Scientist: The surface this nanobody covers, on an HMA domain-containing protein, is mostly helical and bordered by a strand. It mixes small nonpolar side chains with polar and charged ones.

The target sequence is: MDGHGNTHRTGARPMSTTVFAVDGMSCGHCEKTVSAGLAVLPGVTAVTADAKAGRVTVTGDVDEAGVRAAVDEAGFVLTGRV

The starting nanobody is: QVQLVESGGGLVQPGGSLRLSCAASGFRIADLPGYTIGWFRQAPGQGLEAVAAIYTLTGAIYYADSVKGRFTISRDNSKNTLYLQMNSLRAEDTAVYYCAALRRFYSSLRRGDSYWGQGTLVTVSS

Here is the predicted structure of the unmutated complex.
Amino acid sequence: MDGHGNTHRTGARPMSTTVFAVDGMSCGHCEKTVSAGLAVLPGVTAVTADAKAGRVTVTGDVDEAGVRAAVDEAGFVLTGRV
Amino acid sequence: QVQLVESGGGLVQPGGSLRLSCAASGFRIADLPGYTIGWFRQAPGQGLEAVAAIYTLTGAIYYADSVKGRFTISRDNSKNTLYLQMNSLRAEDTAVYYCAALRRFYSSLRRGDSYWGQGTLVTVSS
């Protein structure tokens, strides 16, 4: 039984990926804007936005309420989780 | 009219240092209450990562966990310039680094109100 030795910084870090539906994105500028707003949230390590699909992919541990607020601040609308 | 111009990127060996600069024109960094100004990076095929940022209303500073203790964001309002001091560079720091100013929602009725530089490439390789 590995007590404290069972914790691995690299192997114990979850790499969660969550996809959100986002309305209002029409261009690549919109993609960077929403991505940057989400990227500064606690627990987020990376963001990819696809304006054509209306989707934003967030890597990291996220709070949906925080994501909604950041999307609203960027000027768009979070319509749900995919 | 509004411009952000990054400079200071280049090729560096692991453990090395670089200092990125972002010269702003068309607006004053000191006069932007309610903005997030900072550095973002993107490696090929990866999503955008926030590296370091300043919330201009309060002066609160954000660092990604991956860069804490190694990178320092600062600004010189007299030169209207934002800086990123990058120390102890690693291969995973390789990316295009962007300077950006993002307007907060509560202070704007316009969607997509953000300003971005062209990016400066940082390559960390032996």

Numbering runs sequentially along each chain, with no antibody scheme. How do the two meet?

Colleague: Every structure and binding effect discussed here is computed rather than measured. Nanobody framework residues F40, L48, A50 and W116 cover target K32, S35, A36, A39 and V40, and L48 forms a backbone hydrogen bond with target V47. The nanobody's CDR3 loop reaches target H29, T33 and the region around E73.

Scientist: With that as the incumbent, our best design so far, what do Y62→W in CDR2 and F105→W and S114→I in CDR3 do?

Colleague: Predicted binding is much weaker. Originally Y62 rests on target V40, F105 on target E73 and G75, and S114 hydrogen-bonds to target H29 and T33. Three larger side chains may crowd the interface, but this design has no reliable pose to confirm that.

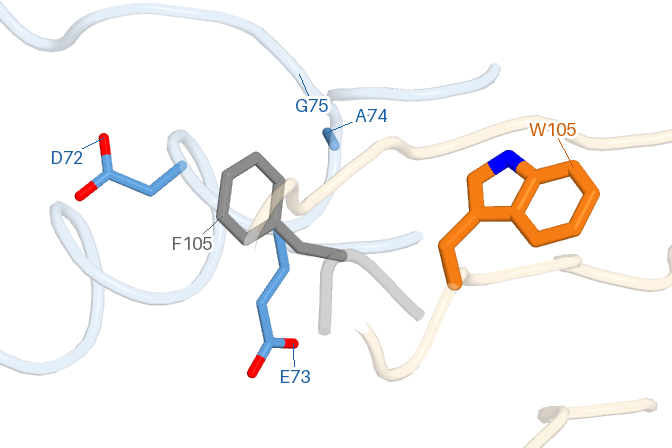
F105→W laid onto the earlier pose near target D72 to G75, with the old side chain gray, the new orange and target residues blue. Throughout, dashed lines are the polar contacts of just the one model drawn; the text goes by what most predictions agree on, which may be fewer bonds.

Scientist: What about R111→T with S114→F, both in CDR3?

Colleague: Predicted affinity is lower. R111 lies against target G75 and F76 and hydrogen-bonds to the backbone of target G24. Threonine lacks that reach, and phenylalanine lacks serine's hydroxyl. Either could matter, though the new placement is uncertain.

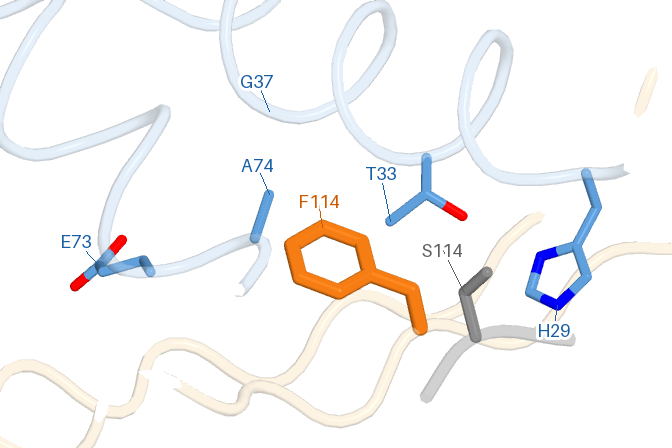
S114→F with target H29, T33, G37, E73 and A74.

Scientist: And Y62→V with R111→E?

Colleague: The calculation disfavors the pair. Valine may fall short of target V40, while glutamate reverses the charge beside target G75 and F76. Without a dependable pose, both explanations are tentative.

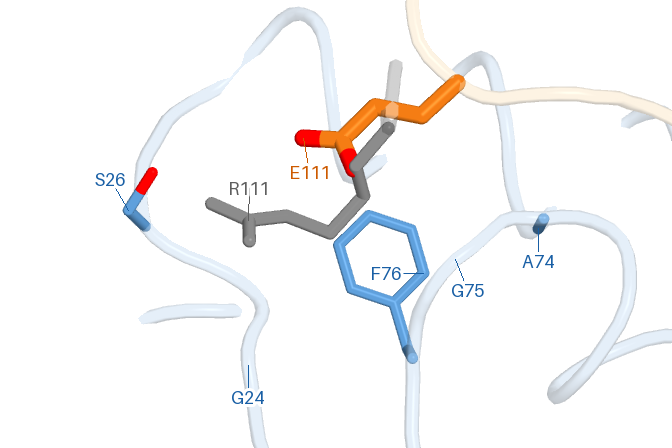
R111→E with target G24, G75 and F76.

Scientist: How does F105→R fare alone?

Colleague: Predicted affinity is much higher, and this becomes the incumbent. Phenylalanine touches target E73 and G75, whereas arginine lies against E73. A positive charge plausibly suits the target's acidic D72 and E73, although R105 shows no salt bridge in this design.

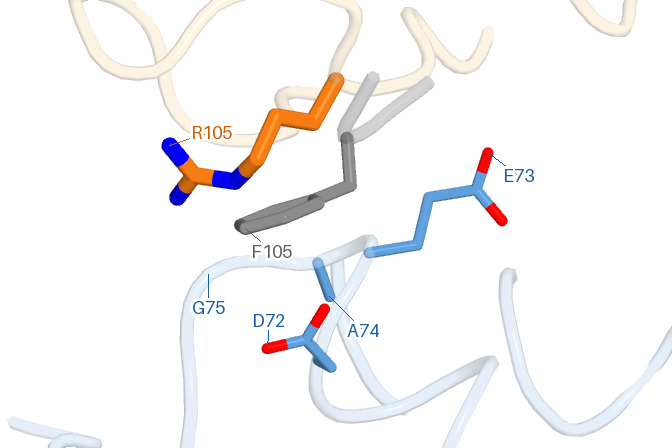
F105→R with target D72, E73, A74 and G75.

Scientist: What happens on adding I29→L in CDR1?

Colleague: Predicted binding is weaker. Neither side chain holds a target contact, so the effect is presumably indirect. Binder W116 gains target H29, but three contacts disappear: binder F40 with target A39, binder R111 with target F76, and the hydrogen bond from binder D113 to target H29.

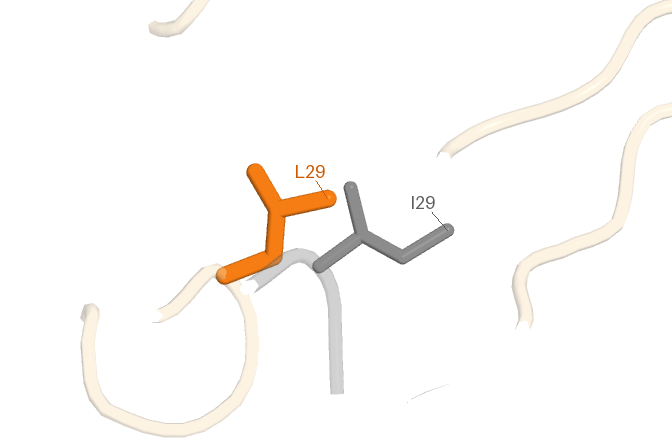
I29→L, with no target residue near enough to draw.

Scientist: Suppose we combine L57→D in CDR2 with L109→G and R111→V in CDR3.

Colleague: That is strongly disfavored. Positions 57 and 109 have no lasting target contact before or after, while valine loses R111's packing against target G75 and F76. Contacts elsewhere with target A39, H29 and T33 also go. Shorter reach and a glycine-loosened loop could both contribute.

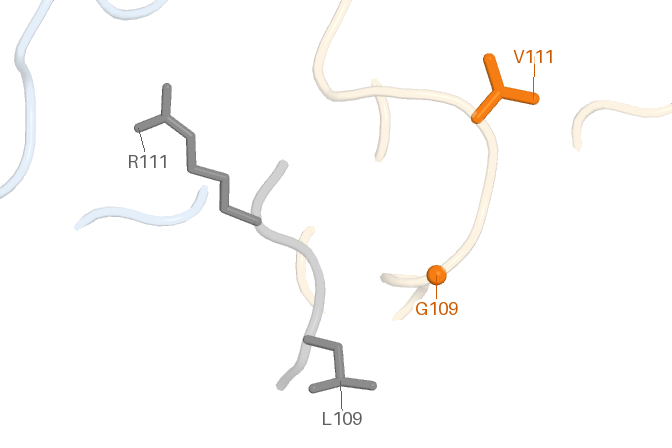
R111→V and L109→G, with the old binder laid onto the new pose and no target residue near enough to draw.

Scientist: What of Y62→W, L102→F and S114→F?

Colleague: Predicted affinity is far lower. Position 62 only grazes the target either way. In CDR3, F102 merely brushes target A36, where leucine packs properly, and F114 lies on target T33 and A36 without serine's hydrogen bond to T33. Contacts with target F76 and H29 are lost too, suggesting that the rings disturb how the loop sits.

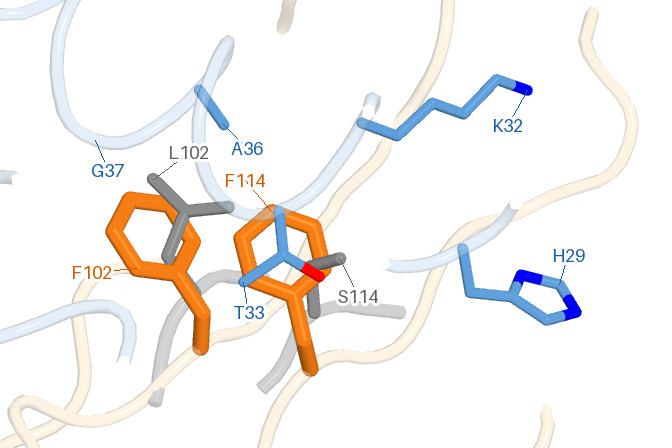
S114→F and L102→F with target H29, T33 and A36.

Scientist: How about Y55→L in CDR2, with R104→D and R105→K in CDR3?

Colleague: Predicted binding is much weaker. R104's salt bridge to target E73 gives way to an aspartate near that same acid, which probably repels it. K105 gains a salt bridge to target D72, but contacts elsewhere with target A39, F76 and H29 drop away. Position 55 has no stable contact either way.

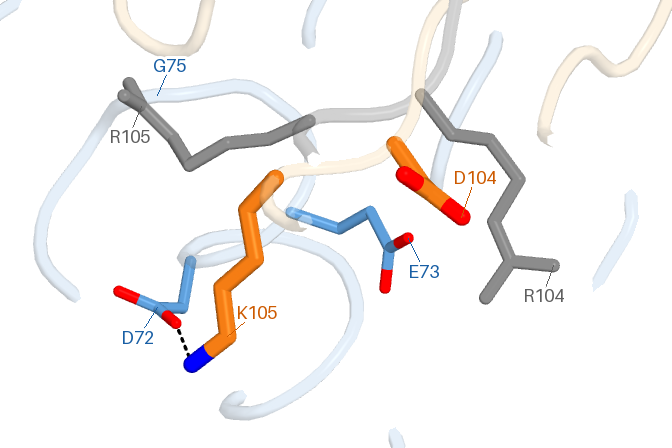
R105→K and R104→D with target D72, E73 and G75.

Scientist: And Y55→S with L102→I?

Colleague: This design is disfavored. Isoleucine still meets target A36, and position 55 remains unengaged. Binder F40 loses target A39 and binder R111 loses target F76, but the mutated residues' own contacts don't explain the result.

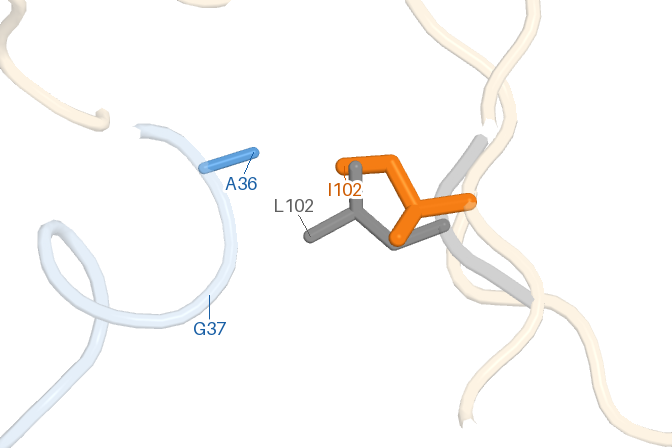
L102→I with target A36 and G37.

Scientist: What does S114→E do by itself?

Colleague: Predicted affinity is far lower. Serine sits against target T33 and hydrogen-bonds to it, while the glutamate design cannot be placed reliably. This single mutation suggests a site suited to a small, neutral, polar side chain, consistent with the isoleucine and phenylalanine designs.

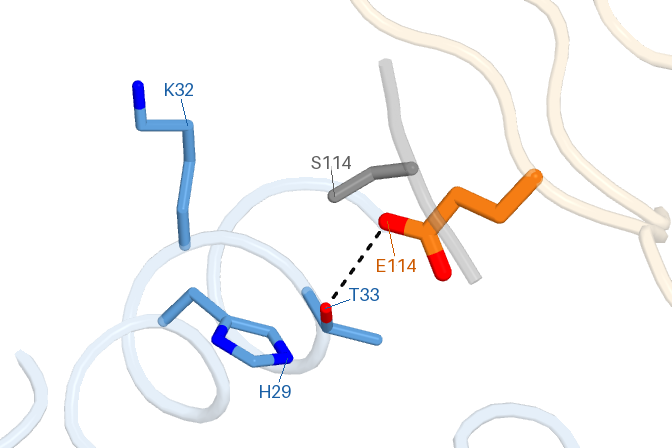
S114→E with target H29, K32 and T33.

Scientist: What about T36→I in CDR1 with R110→S in CDR3?

Colleague: Predicted binding is stronger, so both join R105 in the incumbent. Binder I36 lightly touches target V40, which threonine does not, and position 110 has no persistent contact in either form. Binder L48 loses target A36. Extra nonpolar surface near V40 may help, but the two mutations' effects cannot be separated.

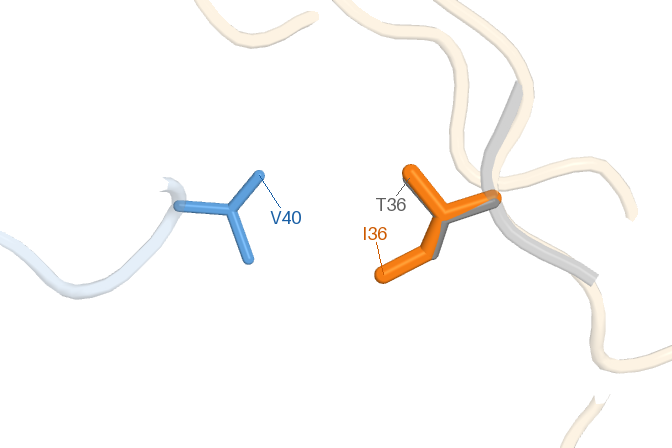
T36→I with target V40.

Scientist: From there, how do the neighboring mutations R111→V, G112→Y and D113→N fare?

Colleague: The calculation strongly disfavors them. Position 111 trades target G75 and F76 for G37. Tyrosine loses G112's backbone hydrogen bond to target E73, though N113 keeps the bond to target H29. Binder R105, which in this incumbent salt-bridges target D72 and bonds to its backbone, loses both links and its packing on E73. The loop probably rearranges.

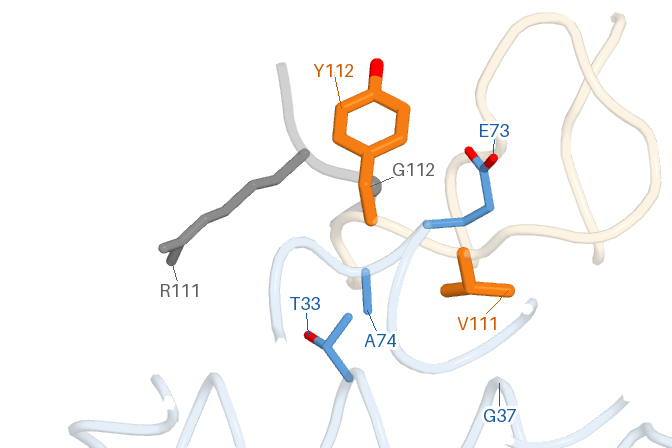
R111→V and G112→Y, with the old binder laid onto the new pose, near target T33, G37, E73 and A74.

Scientist: And Y106→S in CDR3 with R111→V?

Colleague: Predicted affinity is much lower. Position 106 has no steady partner before or after, and valine again gives up target G75 and F76. Binder R105's packing and G112's backbone bond with target E73 also vanish, so R111 may help position the loop.

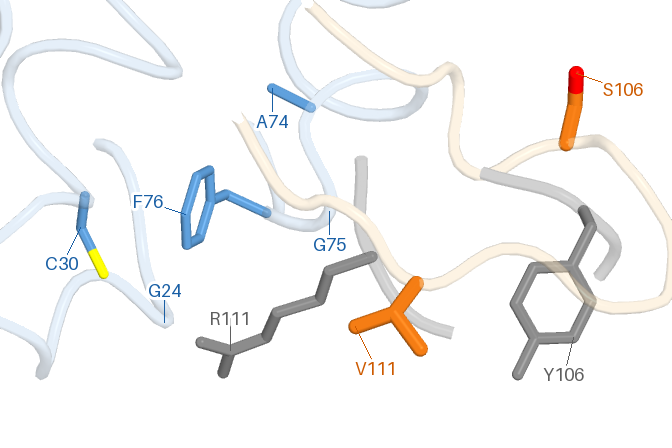
R111→V and Y106→S with target G24, G75 and F76.

Scientist: What comes of P33→H in CDR1, with L57→D and Y106→G?

Colleague: Predicted binding is weaker. None of these positions consistently touches the target in either design, yet the pose moves. The framework regains a contact with target A36 but loses ones with A39 and T45, and binder R105 loses its bond to target D72's backbone. No single mutation can be blamed.

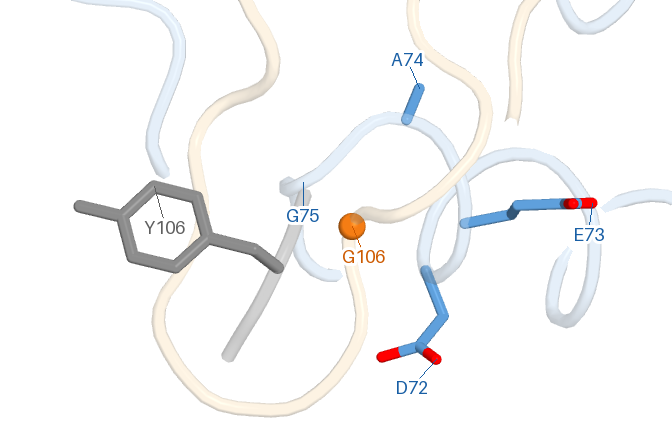
Y106→G, with the old binder laid onto the new pose, near target D72 to G75.

Scientist: How about R105→K, G112→T and S114→K?

Colleague: They are heavily disfavored. In the incumbent, R105 engages target D72 and E73, G112 bonds to E73's backbone, and S114 bonds to target T33. Changing all three may disrupt that network, but no trustworthy pose shows how.

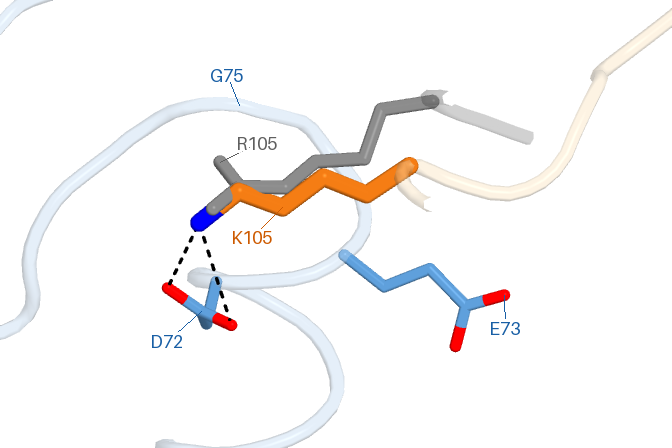
R105→K with target D72, E73 and G75.

Scientist: What does Y106→S do alone?

Colleague: Predicted affinity is essentially unchanged, and the incumbent stays. Neither residue keeps a target contact, though binder L48 regains target A36. This points to R111→V as the likely liability in the earlier pair.

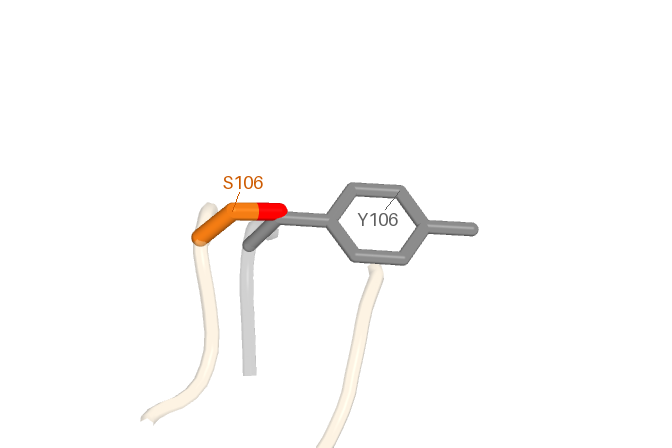
Y106→S, with no target residue near enough to draw.

Scientist: And Y106→S together with I37→L in CDR1 and R103→A in CDR3?

Colleague: Predicted affinity is higher, and all three enter the incumbent. Unlike the tyrosine, S106 hydrogen-bonds to target E73 through both side chain and backbone. A103 newly grazes E73, while position 37 stays out of steady contact. Binder R105 gains a backbone-to-backbone bond with E73 as G112 loses its own. Framework Y98 meets target K32, and contacts with target A39 and T45 lapse. Since serine alone is neutral, its companions may reshape the loop to bring it within reach.

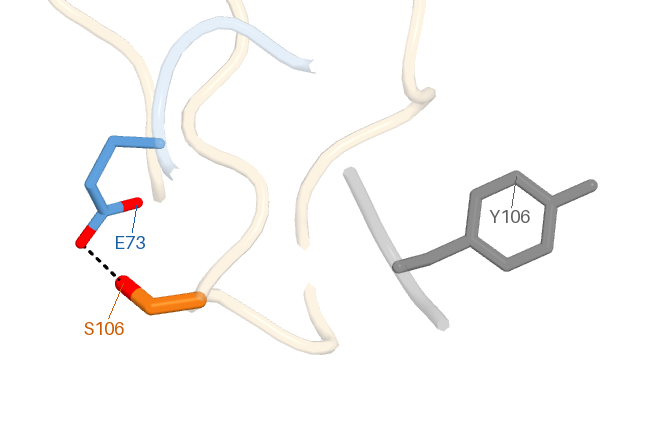
Y106→S, with the old binder laid onto the new pose, near target E73.

Scientist: What follows from Y55→T with R104→Y?

Colleague: Predicted binding is far weaker. Y55 only brushes target V40, whereas R104 makes a salt bridge to target E73 that tyrosine cannot supply. Losing the charge is a plausible cause, but the pose is unresolved and position 55 changes too.

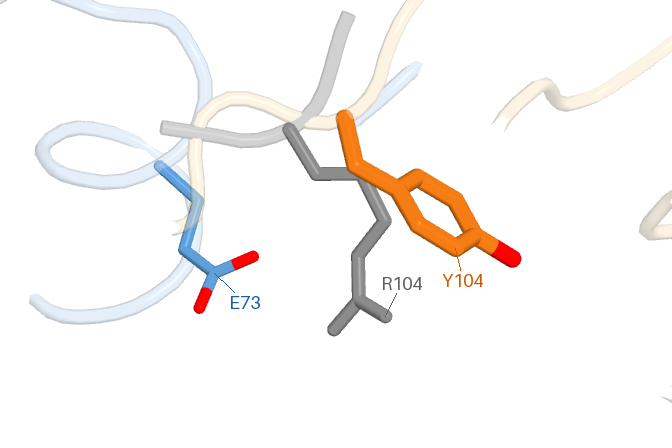
R104→Y with target E73.

Scientist: And Y55→W, Y62→M and S106→N?

Colleague: Predicted binding is about the same, so the incumbent stands. W55 makes fuller contact with target V40 as M62 makes less. N106 rests against target D72 and E73 in place of serine's hydrogen bonds, and binder R105 loses a bond to E73. Gains and losses may cancel.

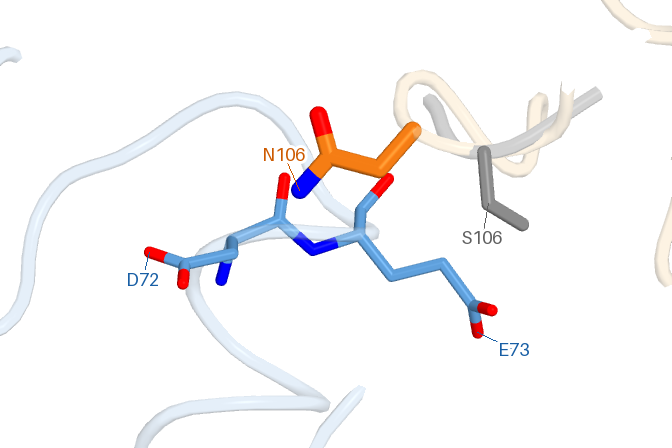
S106→N with target D72 and E73.

Scientist: Which design comes out best overall?

Colleague: The one carrying T36→I, I37→L, R103→A, F105→R, Y106→S and R110→S. Its predicted affinity is much higher than the starting nanobody's, and its interface is modelled with confidence.

Its sequence is: QVQLVESGGGLVQPGGSLRLSCAASGFRIADLPGYILGWFRQAPGQGLEAVAAIYTLTGAIYYADSVKGRFTISRDNSKNTLYLQMNSLRAEDTAVYYCAALARRSSSLSRGDSYWGQGTLVTVSS

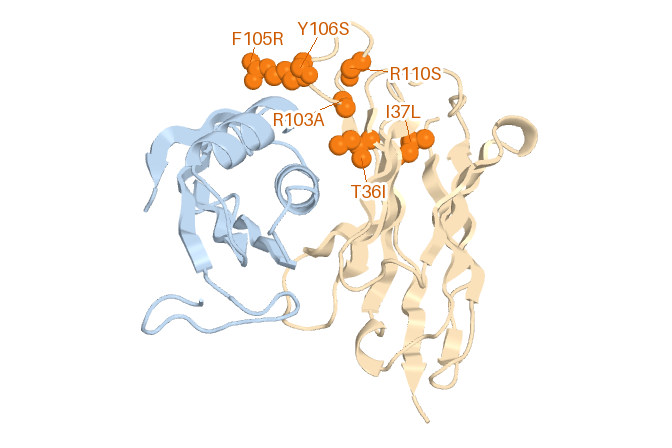
The whole final complex, with the target pale blue, the binder pale orange and side chains that differ from the start as orange spheres.

Scientist: So what does this target want from a binder?

Colleague: The predictions favor nonpolar and aromatic cover over target A36, A39 and V40, supplied by binder F40, L48, A50, Y62 and L102. Binder Y98 and W116 lie against target K32, and L48 bonds to the backbone of target V47.

Around target E73, they favor positive charge and hydrogen bonding from CDR3: R104 for the salt bridge, R105 for packing and backbone bonds, and a small polar residue at 106 in the final loop. F105→R is the only gain traced to a single mutation.

They also favor keeping the binder's long R111 and small S114, although that evidence comes from earlier incumbents and neither is among the final design's main contacts. The calculation disfavors designs that put an acid beside target E73, shorten binder residue 111, or add bulk or charge at 114. Even a conservative mutation without target contact, such as I29→L, can lower predicted affinity.